# Mutating a nanobody against a bacterial GGDEF domain-containing protein

Target sequence: MALSRFPAYLTLMRRGEDPQCAYTCDQEPVALPETLRPSQRDRLSGVATRQALLERLEAIGELAPAASLSFVVVRVEGVALVNRMCGPDQGDEMLKAVAGLITKYTRATDMVGRLSGASFGIILQGAGPTGAAAAAARLSHHLGQLYSEGTRVDARVTVASGRGINADVLPAAATGALDDCG

Starting nanobody: QVQLQESGGGLVQAGGSLRLSCAASGRTFSIKIMGWFRKAPGKEREFVAAIILRSGSIYYADSVKGRFAFSRDNAKNTVYLQMNSLKPEDTAVYYCVALVLHSLITTDAEDYDYWGQGTQVTVSS

Modelled complex:
């Protein structure tokens, strides 16, 4: 399992394009339902709920245990402070913007979900460590240009890589890497 | 689905002023941010100023603060950039931009969904 403090930018990934593999794809994604039901969507951001995201990981682990699999965590810092200083609407705007950018800069076959009040997870099916690190670096680059009330948004990005058989541990590994970022 | 049309560019001497206009048409109800970027020869596109339409909050790049003034006419779906105390370094093609995806200011040109054709501003020394 490979973890990255500063993932390289993904040069193989095309902006805004869904039909082309922007990075090395060594296996086909698992054929799972593409459309989430309303109950599987986070009300604020429109991305998948934590439960829906984790259920998808479990399915990948069962159906494609040998396939390359990576998981990216994006944690937005300062949401609680912004909510106290500027009201909860501003923290919500931060989270909606981050979710929108994550969705914009990932493939349609990637799955984005909200892990917690200030964190998002992204399933990168078929991405090995190098491709996932590049995807995470691209996200970090775009997220680093957001501003809330004149202050740059602090969005931290980590990645954990493995295979489908590792699916159940990748979110915790990526989250733990956030705590180790120095 | 959103079209942006700039006007007001031209040639002006250093220290002079220009006022740029940008009219939005089409699905204007979806626009959350309107703003301006500029591109000088040999440089990347640079954020200049933007307004969050819902709050009316306006943000400027440090290089133009105090010299440029952003304003809006809601009735006409039009924004303006008053450029005063112009310097040769302000010479660029100025692009009106619109963002529909979210409501946070971003200096990343790639995040803006709609772009006008651009209007040339030339500041002679």
């Amino acid at each position: 399992m490979a973890l990255s403090r500063f993932p390289a930018y993904l040069t193989l990934m095309r902006r805004g394009e869904d039909p082309q593999c922007a990075y090395t794809c060594d296996q086909e994604p698992v054929a799972l339902p593409e459309t989430l039901r309303p109950s599987q969507r986070d009300r604020l951001s429109g991305v998948a709920t934590r439960q829906a995201l984790l259920e998808r990981l479990e399915a990948i682990g069962e159906l494609a245990p040998a396939a390359s699999l990576s998981f990216v965590v994006v944690r937005v810092e300062g949401v609680a402070l912004v909510n106290r200083m500027c009201g909860p609407d501003q923290g919500d705007e931060m989270l909606k913007a981050v979710a929108g950018l994550i969705t914009k800069y990932t493939r349609a076959t990637d799955m984005v979900g909200r892990l917690s009040g200030a964190s998002f997870g992204i399933i990168l099916q078929g991405a090995g460590p190098t491709g996932a690190a590049a995807a995470a670096a691209r996200l970090s680059h775009h997220l680093g240009q957001l501003y809330s009330e004149g202050t740059r948004v602090d969005a931290r990005v980590t990645v954990a890589s493995g295979r489908g058989i590792n699916a159940d541990v990748l979110p915790a590994a990526a989250t733990g890497a956030l705590d180790d970022c120095g | 689905q959103v079209q942006l049309q700039e006007s007001g560019g031209g040639l002006v001497q250093a220290g002079g002023s220009l006022r740029l206009s940008c009219a939005a048409s089409g699905r204007t109800f979806s626009i959350k941010i309107m703003g301006w970027f500029r591109k000088a020869p040999g440089k990347e596109r640079e954020f200049v100023a933007a307004i969050i339409l819902r709050s009316g909050s306006i943000y400027y790049a440090d290089s133009v603060k105090g010299r440029f003034a952003f304003s809006r006419d809601n009735a006409k779906n039009t924004v303006y950039l008053q450029m005063n105390s112009l310097k040769p370094e302000d010479t660029a093609v100025y692009y009106c931009v619109a963002l529909v995806l979210h409501s946070l200011i971003t200096t990343d040109a790639e995040d803006y969904d709609y772009w006008g054709q651009g209007t040339q501003v030339t500041v002679s020394s």

The site on this GGDEF domain-containing protein combined a helical surface, including Glu93, Ala97, Lys104, Tyr105, His142 and Gln145, with a loop around Tyr147. The starting nanobody engaged it mainly through CDR3. Residues are numbered sequentially along each chain, not by an antibody scheme.

All structures and binding outcomes here were computed, and none was measured. Each step mutated the best design so far, called the template.

## Step 1: Y112L

Y112L, in CDR3, was predicted to be severely damaging. The binder's Tyr112 had no stable target contact, yet the leucine variant could not be placed reliably. The contacts do not explain this, though the ring may have supported the shape of CDR3.

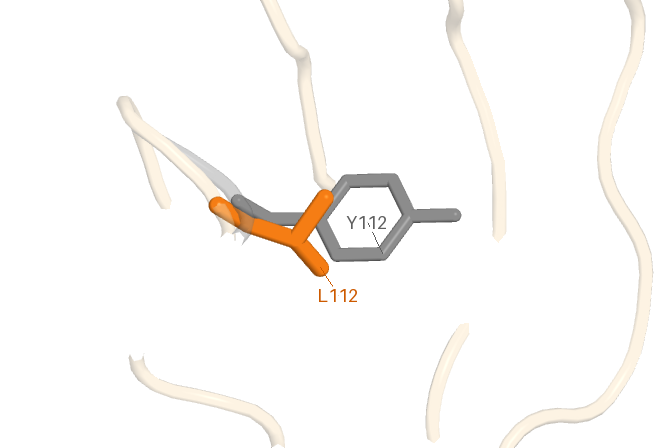
Y112L is overlaid on the template's pose, with the old side chain gray, the new one orange and no target residue (blue in other close-ups) near enough to draw. The close-ups each come from a single predicted structure, whose polar contacts are dashed; the discussion ignores those that don't recur across predictions.

## Step 2: E110D

The CDR3 mutation E110D was predicted to be tolerated but offered no gain, so the template stayed. The backbone kept its hydrogen bond to the target's Lys104 and added one to Tyr105. Because these bonds used the main chain, side-chain length probably mattered little.

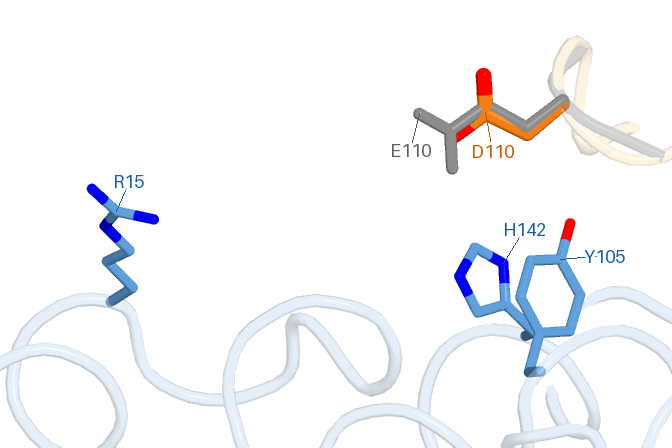
E110D is shown with target residues Arg15, Tyr105 and His142.

## Step 3: L101I and D111A

Together, L101I and D111A in CDR3 were predicted to be highly damaging. The binder's Leu101 had rested against target Gly100 and Lys104, while its Asp111 hydrogen-bonded to target Lys104 and Tyr105. No dependable pose remained. Alanine cannot make the side-chain bond to Tyr105, but neither mutation was tested alone.

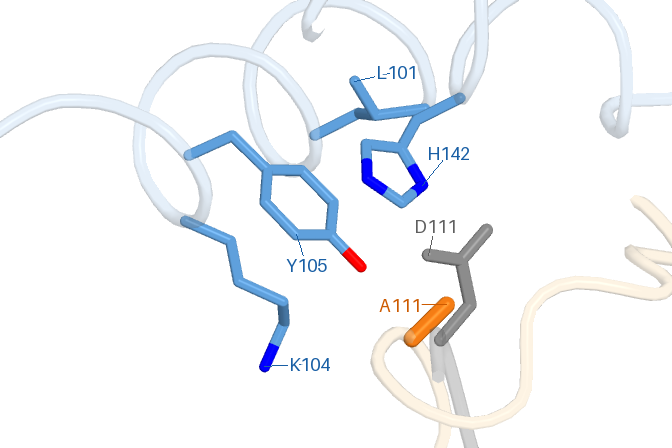
D111A is shown with target Leu101, Lys104, Tyr105 and His142.

## Step 4: S103N

S103N, in CDR3, was predicted to be advantageous and entered the template. Serine had only grazed the target's Glu93, whereas asparagine hydrogen-bonded to it. The longer amide probably reached the carboxylate more easily, outweighing a lost contact between binder Tyr59 and target Gly150.

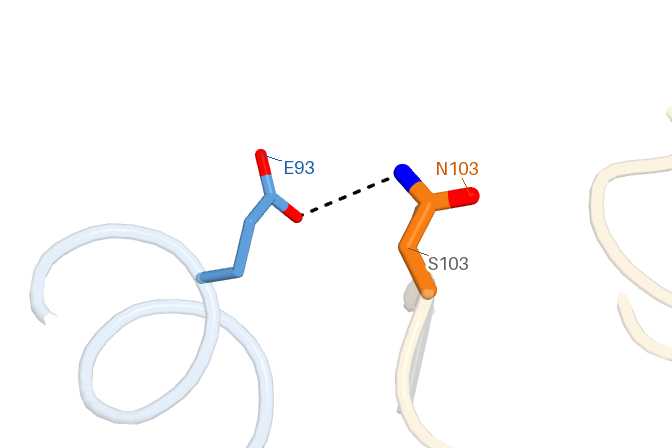
S103N appears beside target Glu93.

## Step 5: R54M and L101I

Pairing R54M in CDR2 with L101I in CDR3 was predicted to be damaging. The binder's Arg54 had formed a salt bridge with target Glu93, and neutral methionine found no lasting contact. Isoleucine, which branches closer to the backbone, only brushed target Gly100, Leu101 and Lys104, where leucine had packed. Either loss could have been responsible.

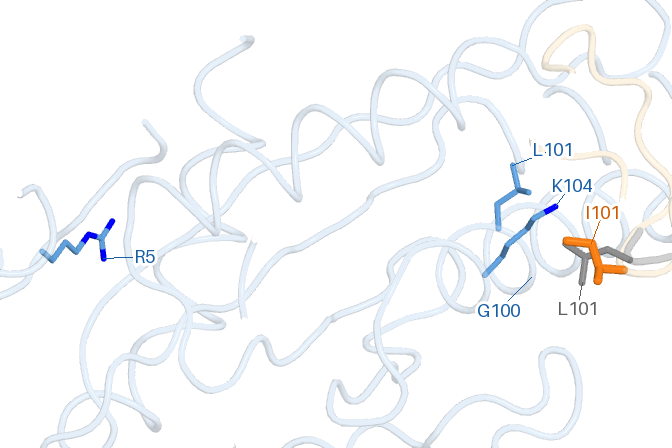
L101I is shown with target Arg5, Gly100, Leu101 and Lys104.

## Step 6: N103Y, L104F, I105L and Y112L

The CDR3 set N103Y, L104F, I105L and Y112L was predicted to be severely damaging. In the template, Asn103 bonded to target Glu93, Leu104 lay between the target's helix and loop, and Ile105 paired backbones with target Tyr147. The variant had no trustworthy pose. Y112L had done similar harm alone, so little could be learned about the other mutations.

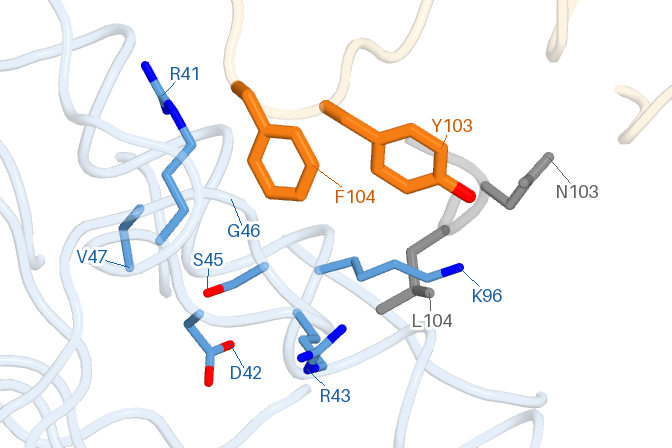
L104F and N103Y are overlaid on the template's pose, with target Arg41, Asp42, Arg43 and Lys96 among the residues drawn.

## Step 7: N103E

On its own, N103E was predicted to be damaging. The new CDR3 glutamate still touched target Glu93, but a hydrogen bond gave way to two neighboring negative charges. That repulsion probably outweighed the packing gained elsewhere against target Gly150 and Leu146.

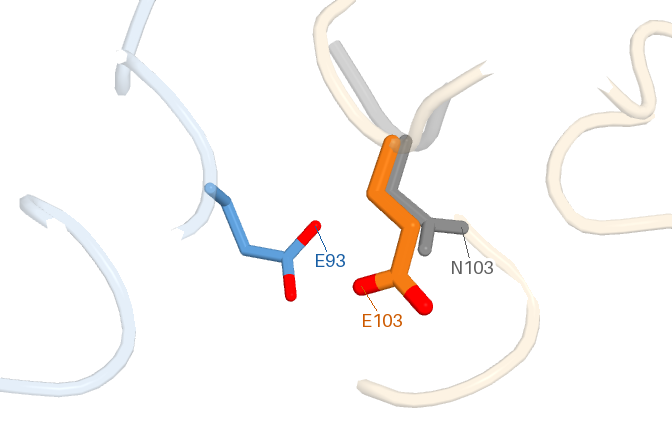
N103E appears beside target Glu93.

## Step 8: L104V and D111Y

The prediction for L104V with D111Y, both in CDR3, was damaging. Valine kept leucine's partners and added target Leu146. Tyrosine gave up aspartate's bonds to target Lys104 and Tyr105, bonding instead to the target backbone at Ala97 and Leu101. The binder's Arg54 and Asn103 also lost their bonds to target Glu93, which paired with binder Lys32, suggesting a less favorable seating.

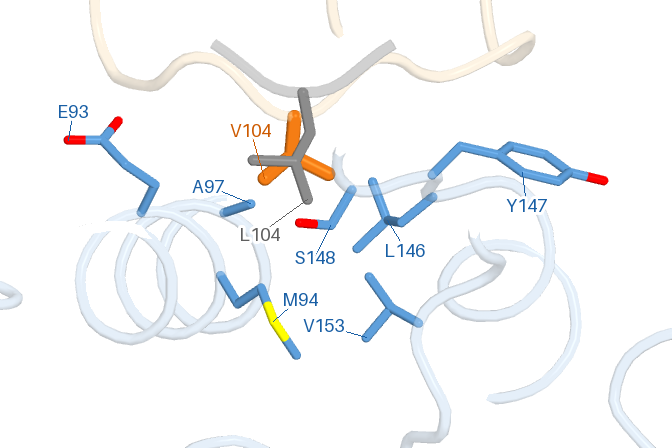
L104V is shown among target residues including Glu93, Met94, Ala97, Leu146 and Tyr147.

## Step 9: Y59R, L101Y, T106P and T107G

Combining Y59R in CDR2 with L101Y, T106P and T107G in CDR3 was predicted to be highly damaging. The binder's Tyr59 had lacked a firm contact, but its Leu101 packed against the helix and both threonines bonded to the backbone of target Gln145. No reliable complex emerged. Rigid proline beside flexible glycine may have distorted this stretch, though no single cause was isolated.

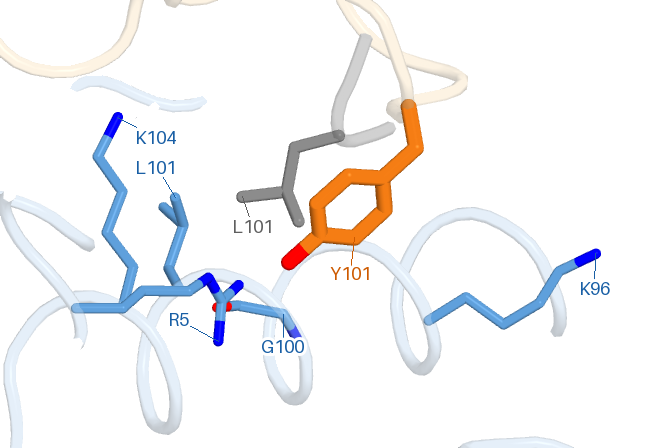
L101Y is overlaid on the template's pose, with target Arg5, Lys96, Gly100, Leu101 and Lys104.

## Step 10: F29S and Y59L

F29S in CDR1 and Y59L in CDR2 were predicted to be advantageous, and both were carried forward. Position 29 made no steady contact before or after. Leu59 settled against target Tyr147, a hydrophobic contact the template's tyrosine had lacked. Binder Ser57 and Thr107 also gained hydrogen bonds to target Glu149 and Gln145, respectively. A closer fit along the target loop may explain the pair's benefit.

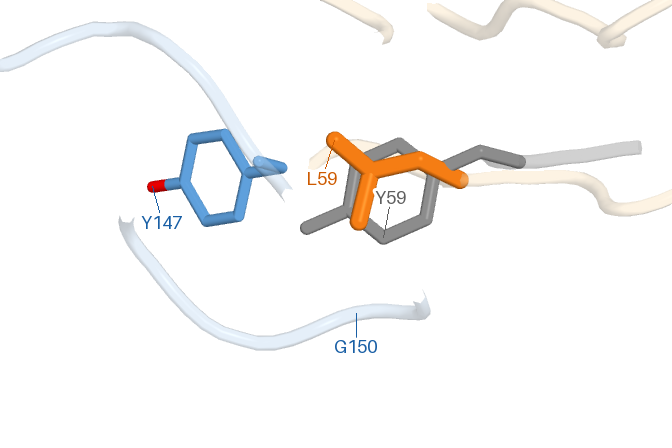
Y59L is shown with target Tyr147 and Gly150.

## Step 11: N103K, L104F, T106M and D111V

Changing CDR3 with N103K, L104F, T106M and D111V was predicted to be severely damaging. The replaced side chains had supplied hydrogen bonds to target Glu93, Gln145 and Tyr105, plus packing around Met94 and Ala97. The variant's placement was uncertain, perhaps because it lost polar partners while adding bulk.

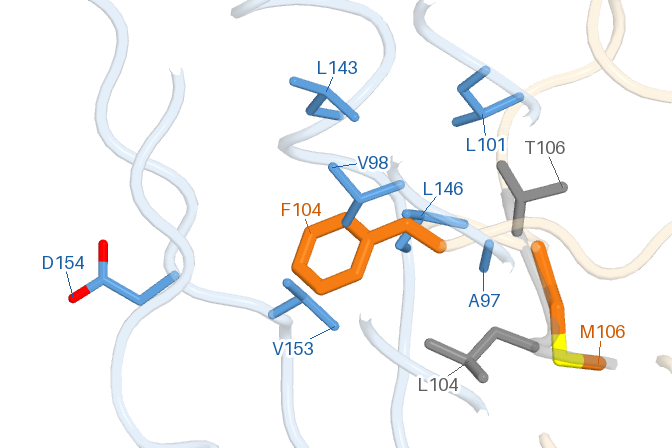
L104F and T106M are overlaid on the template's pose, with target residues including Ala97, Leu101, Leu143 and Leu146.

## Step 12: D108S

D108S, in CDR3, was predicted to be tolerated, with essentially no change, and was not kept. Like aspartate, serine hydrogen-bonded to target His142 and leaned on Gln145, so the charge seemed dispensable. Nearby, binder Asp111 gained a bond to target His142 while binder Thr106 lost its bond to Gln145.

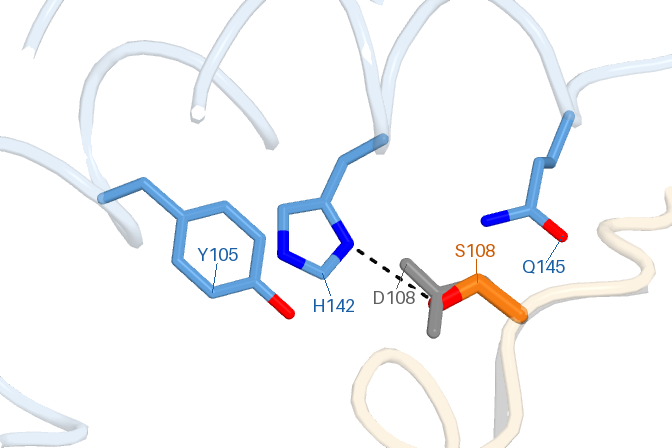
D108S is shown with target Tyr105, His142 and Gln145.

## Step 13: L101M, H102M, L104F and Y112D

As a group, the CDR3 mutations L101M, H102M, L104F and Y112D were predicted to be highly damaging. Binder Leu101, His102 and Leu104 had covered the target helix from Glu93 to Leu101, while Tyr112 only skimmed target Lys104. No convincing pose survived, which could reflect disturbed packing, the loss of Tyr112, or both.

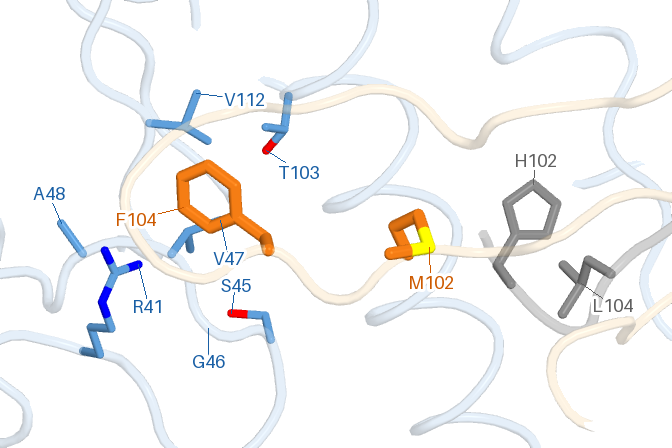
L104F and H102M are overlaid on the template's pose, with target residues including Arg41, Ser45, Val47 and Thr103.

## Step 14: R54Y and D111Y

R54Y in CDR2 with D111Y in CDR3 was predicted to be severely damaging. Tyr54 made no stable contact in place of the salt bridge to target Glu93, and binder Asn103 lost its bond there too. Tyr111 again traded bonds with target Lys104 and Tyr105 for the helix backbone. Binder Lys32 picked up Glu93 but approached the target's positive Lys96, apparently a poor exchange.

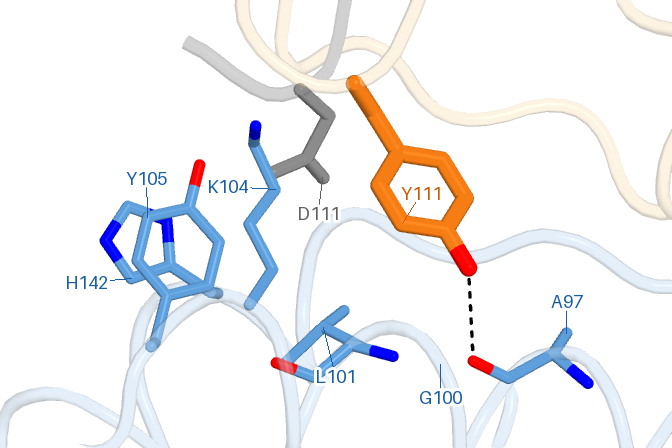
D111Y is shown with target Ala97, Gly100, Leu101, Lys104, Tyr105 and His142.

## Step 15: I33T, I52V, L59Y and D108S

The combination of I33T, I52V, L59Y and D108S was predicted to be advantageous and became the template. Positions 33 in CDR1 and 52 in CDR2 had no steady target contact in either form. The restored Tyr59 kept leucine's contact with target Tyr147 and also reached Gly150, while Ser108 preserved the bond to target His142.

D108S alone had been neutral, so the gain probably involved the other mutations. Smaller side chains at 33 and 52 may have let the binder's loops settle differently.

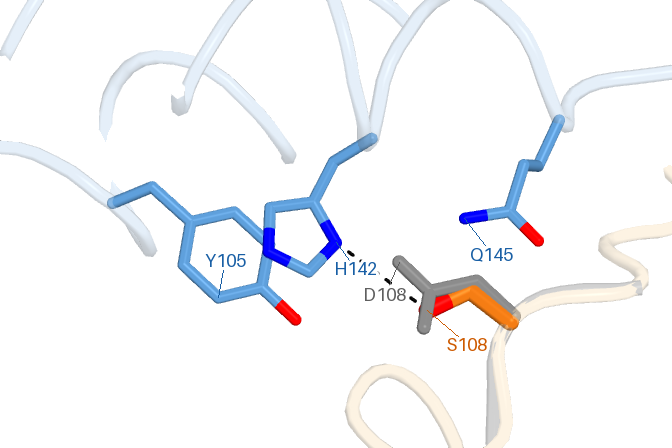
D108S appears with target Tyr105, His142 and Gln145.

## Step 16: R54T, T107V, E110G and D111A

R54T in CDR2, joined by T107V, E110G and D111A in CDR3, was predicted to be highly damaging. The original side chains had made polar contacts with target Glu93, Gln145, His142 and Tyr105, respectively. Removing them together plausibly explains why the variant could not be positioned with confidence.

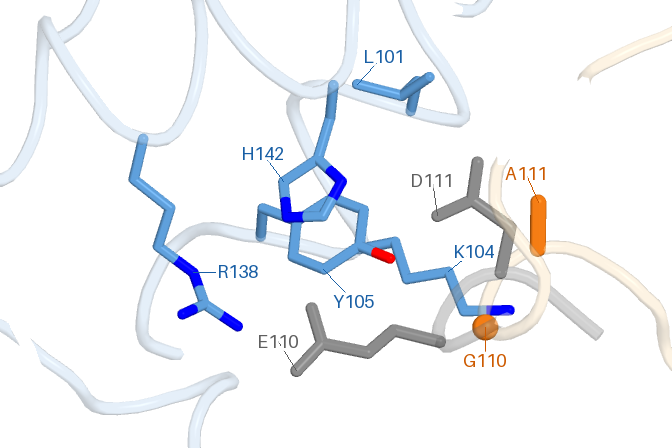
D111A and E110G are shown with target Leu101, Lys104, Tyr105, Arg138 and His142.

## The final design

The best design came from step 15: QVQLQESGGGLVQAGGSLRLSCAASGRTSSIKTMGWFRKAPGKEREFVAAIVLRSGSIYYADSVKGRFAFSRDNAKNTVYLQMNSLKPEDTAVYYCVALVLHNLITTSAEDYDYWGQGTQVTVSS

It carried F29S, I33T, I52V, S103N and D108S. Its predicted binding was far better than the starting nanobody's, and its interface was modelled with confidence.

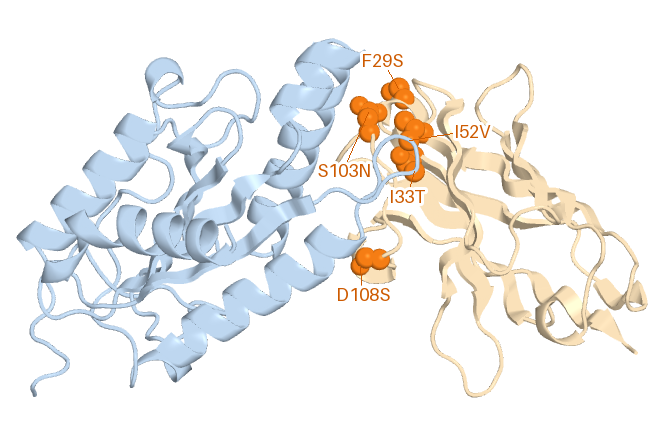
The final complex shows the target in pale blue, the binder in pale orange and side chains that differ from the start as orange spheres.

## What this target wants from a binder

The predictions favored a CDR3 that covered the target helix with Leu101, His102 and Leu104, while the backbones of its Ile105 and Thr107 paired with target Tyr147 and Gln145. Target Glu93 was best served by a positive charge at binder position 54 and a neutral hydrogen-bond donor at 103. Binder Asp111 suited target Lys104 and Tyr105. There was more freedom at binder position 108 (aspartate or serine), 110 (either acid) and 59, where leucine or tyrosine could pack against the target loop.

The predictions disfavored an acid at binder position 103 and leucine in place of Tyr112, despite that tyrosine's minimal target contact. Every variant that altered binder Arg54, Leu101, Leu104 or Asp111 also fared worse. Those mutations always came with others, so keeping these residues is a cautious choice rather than a proven requirement.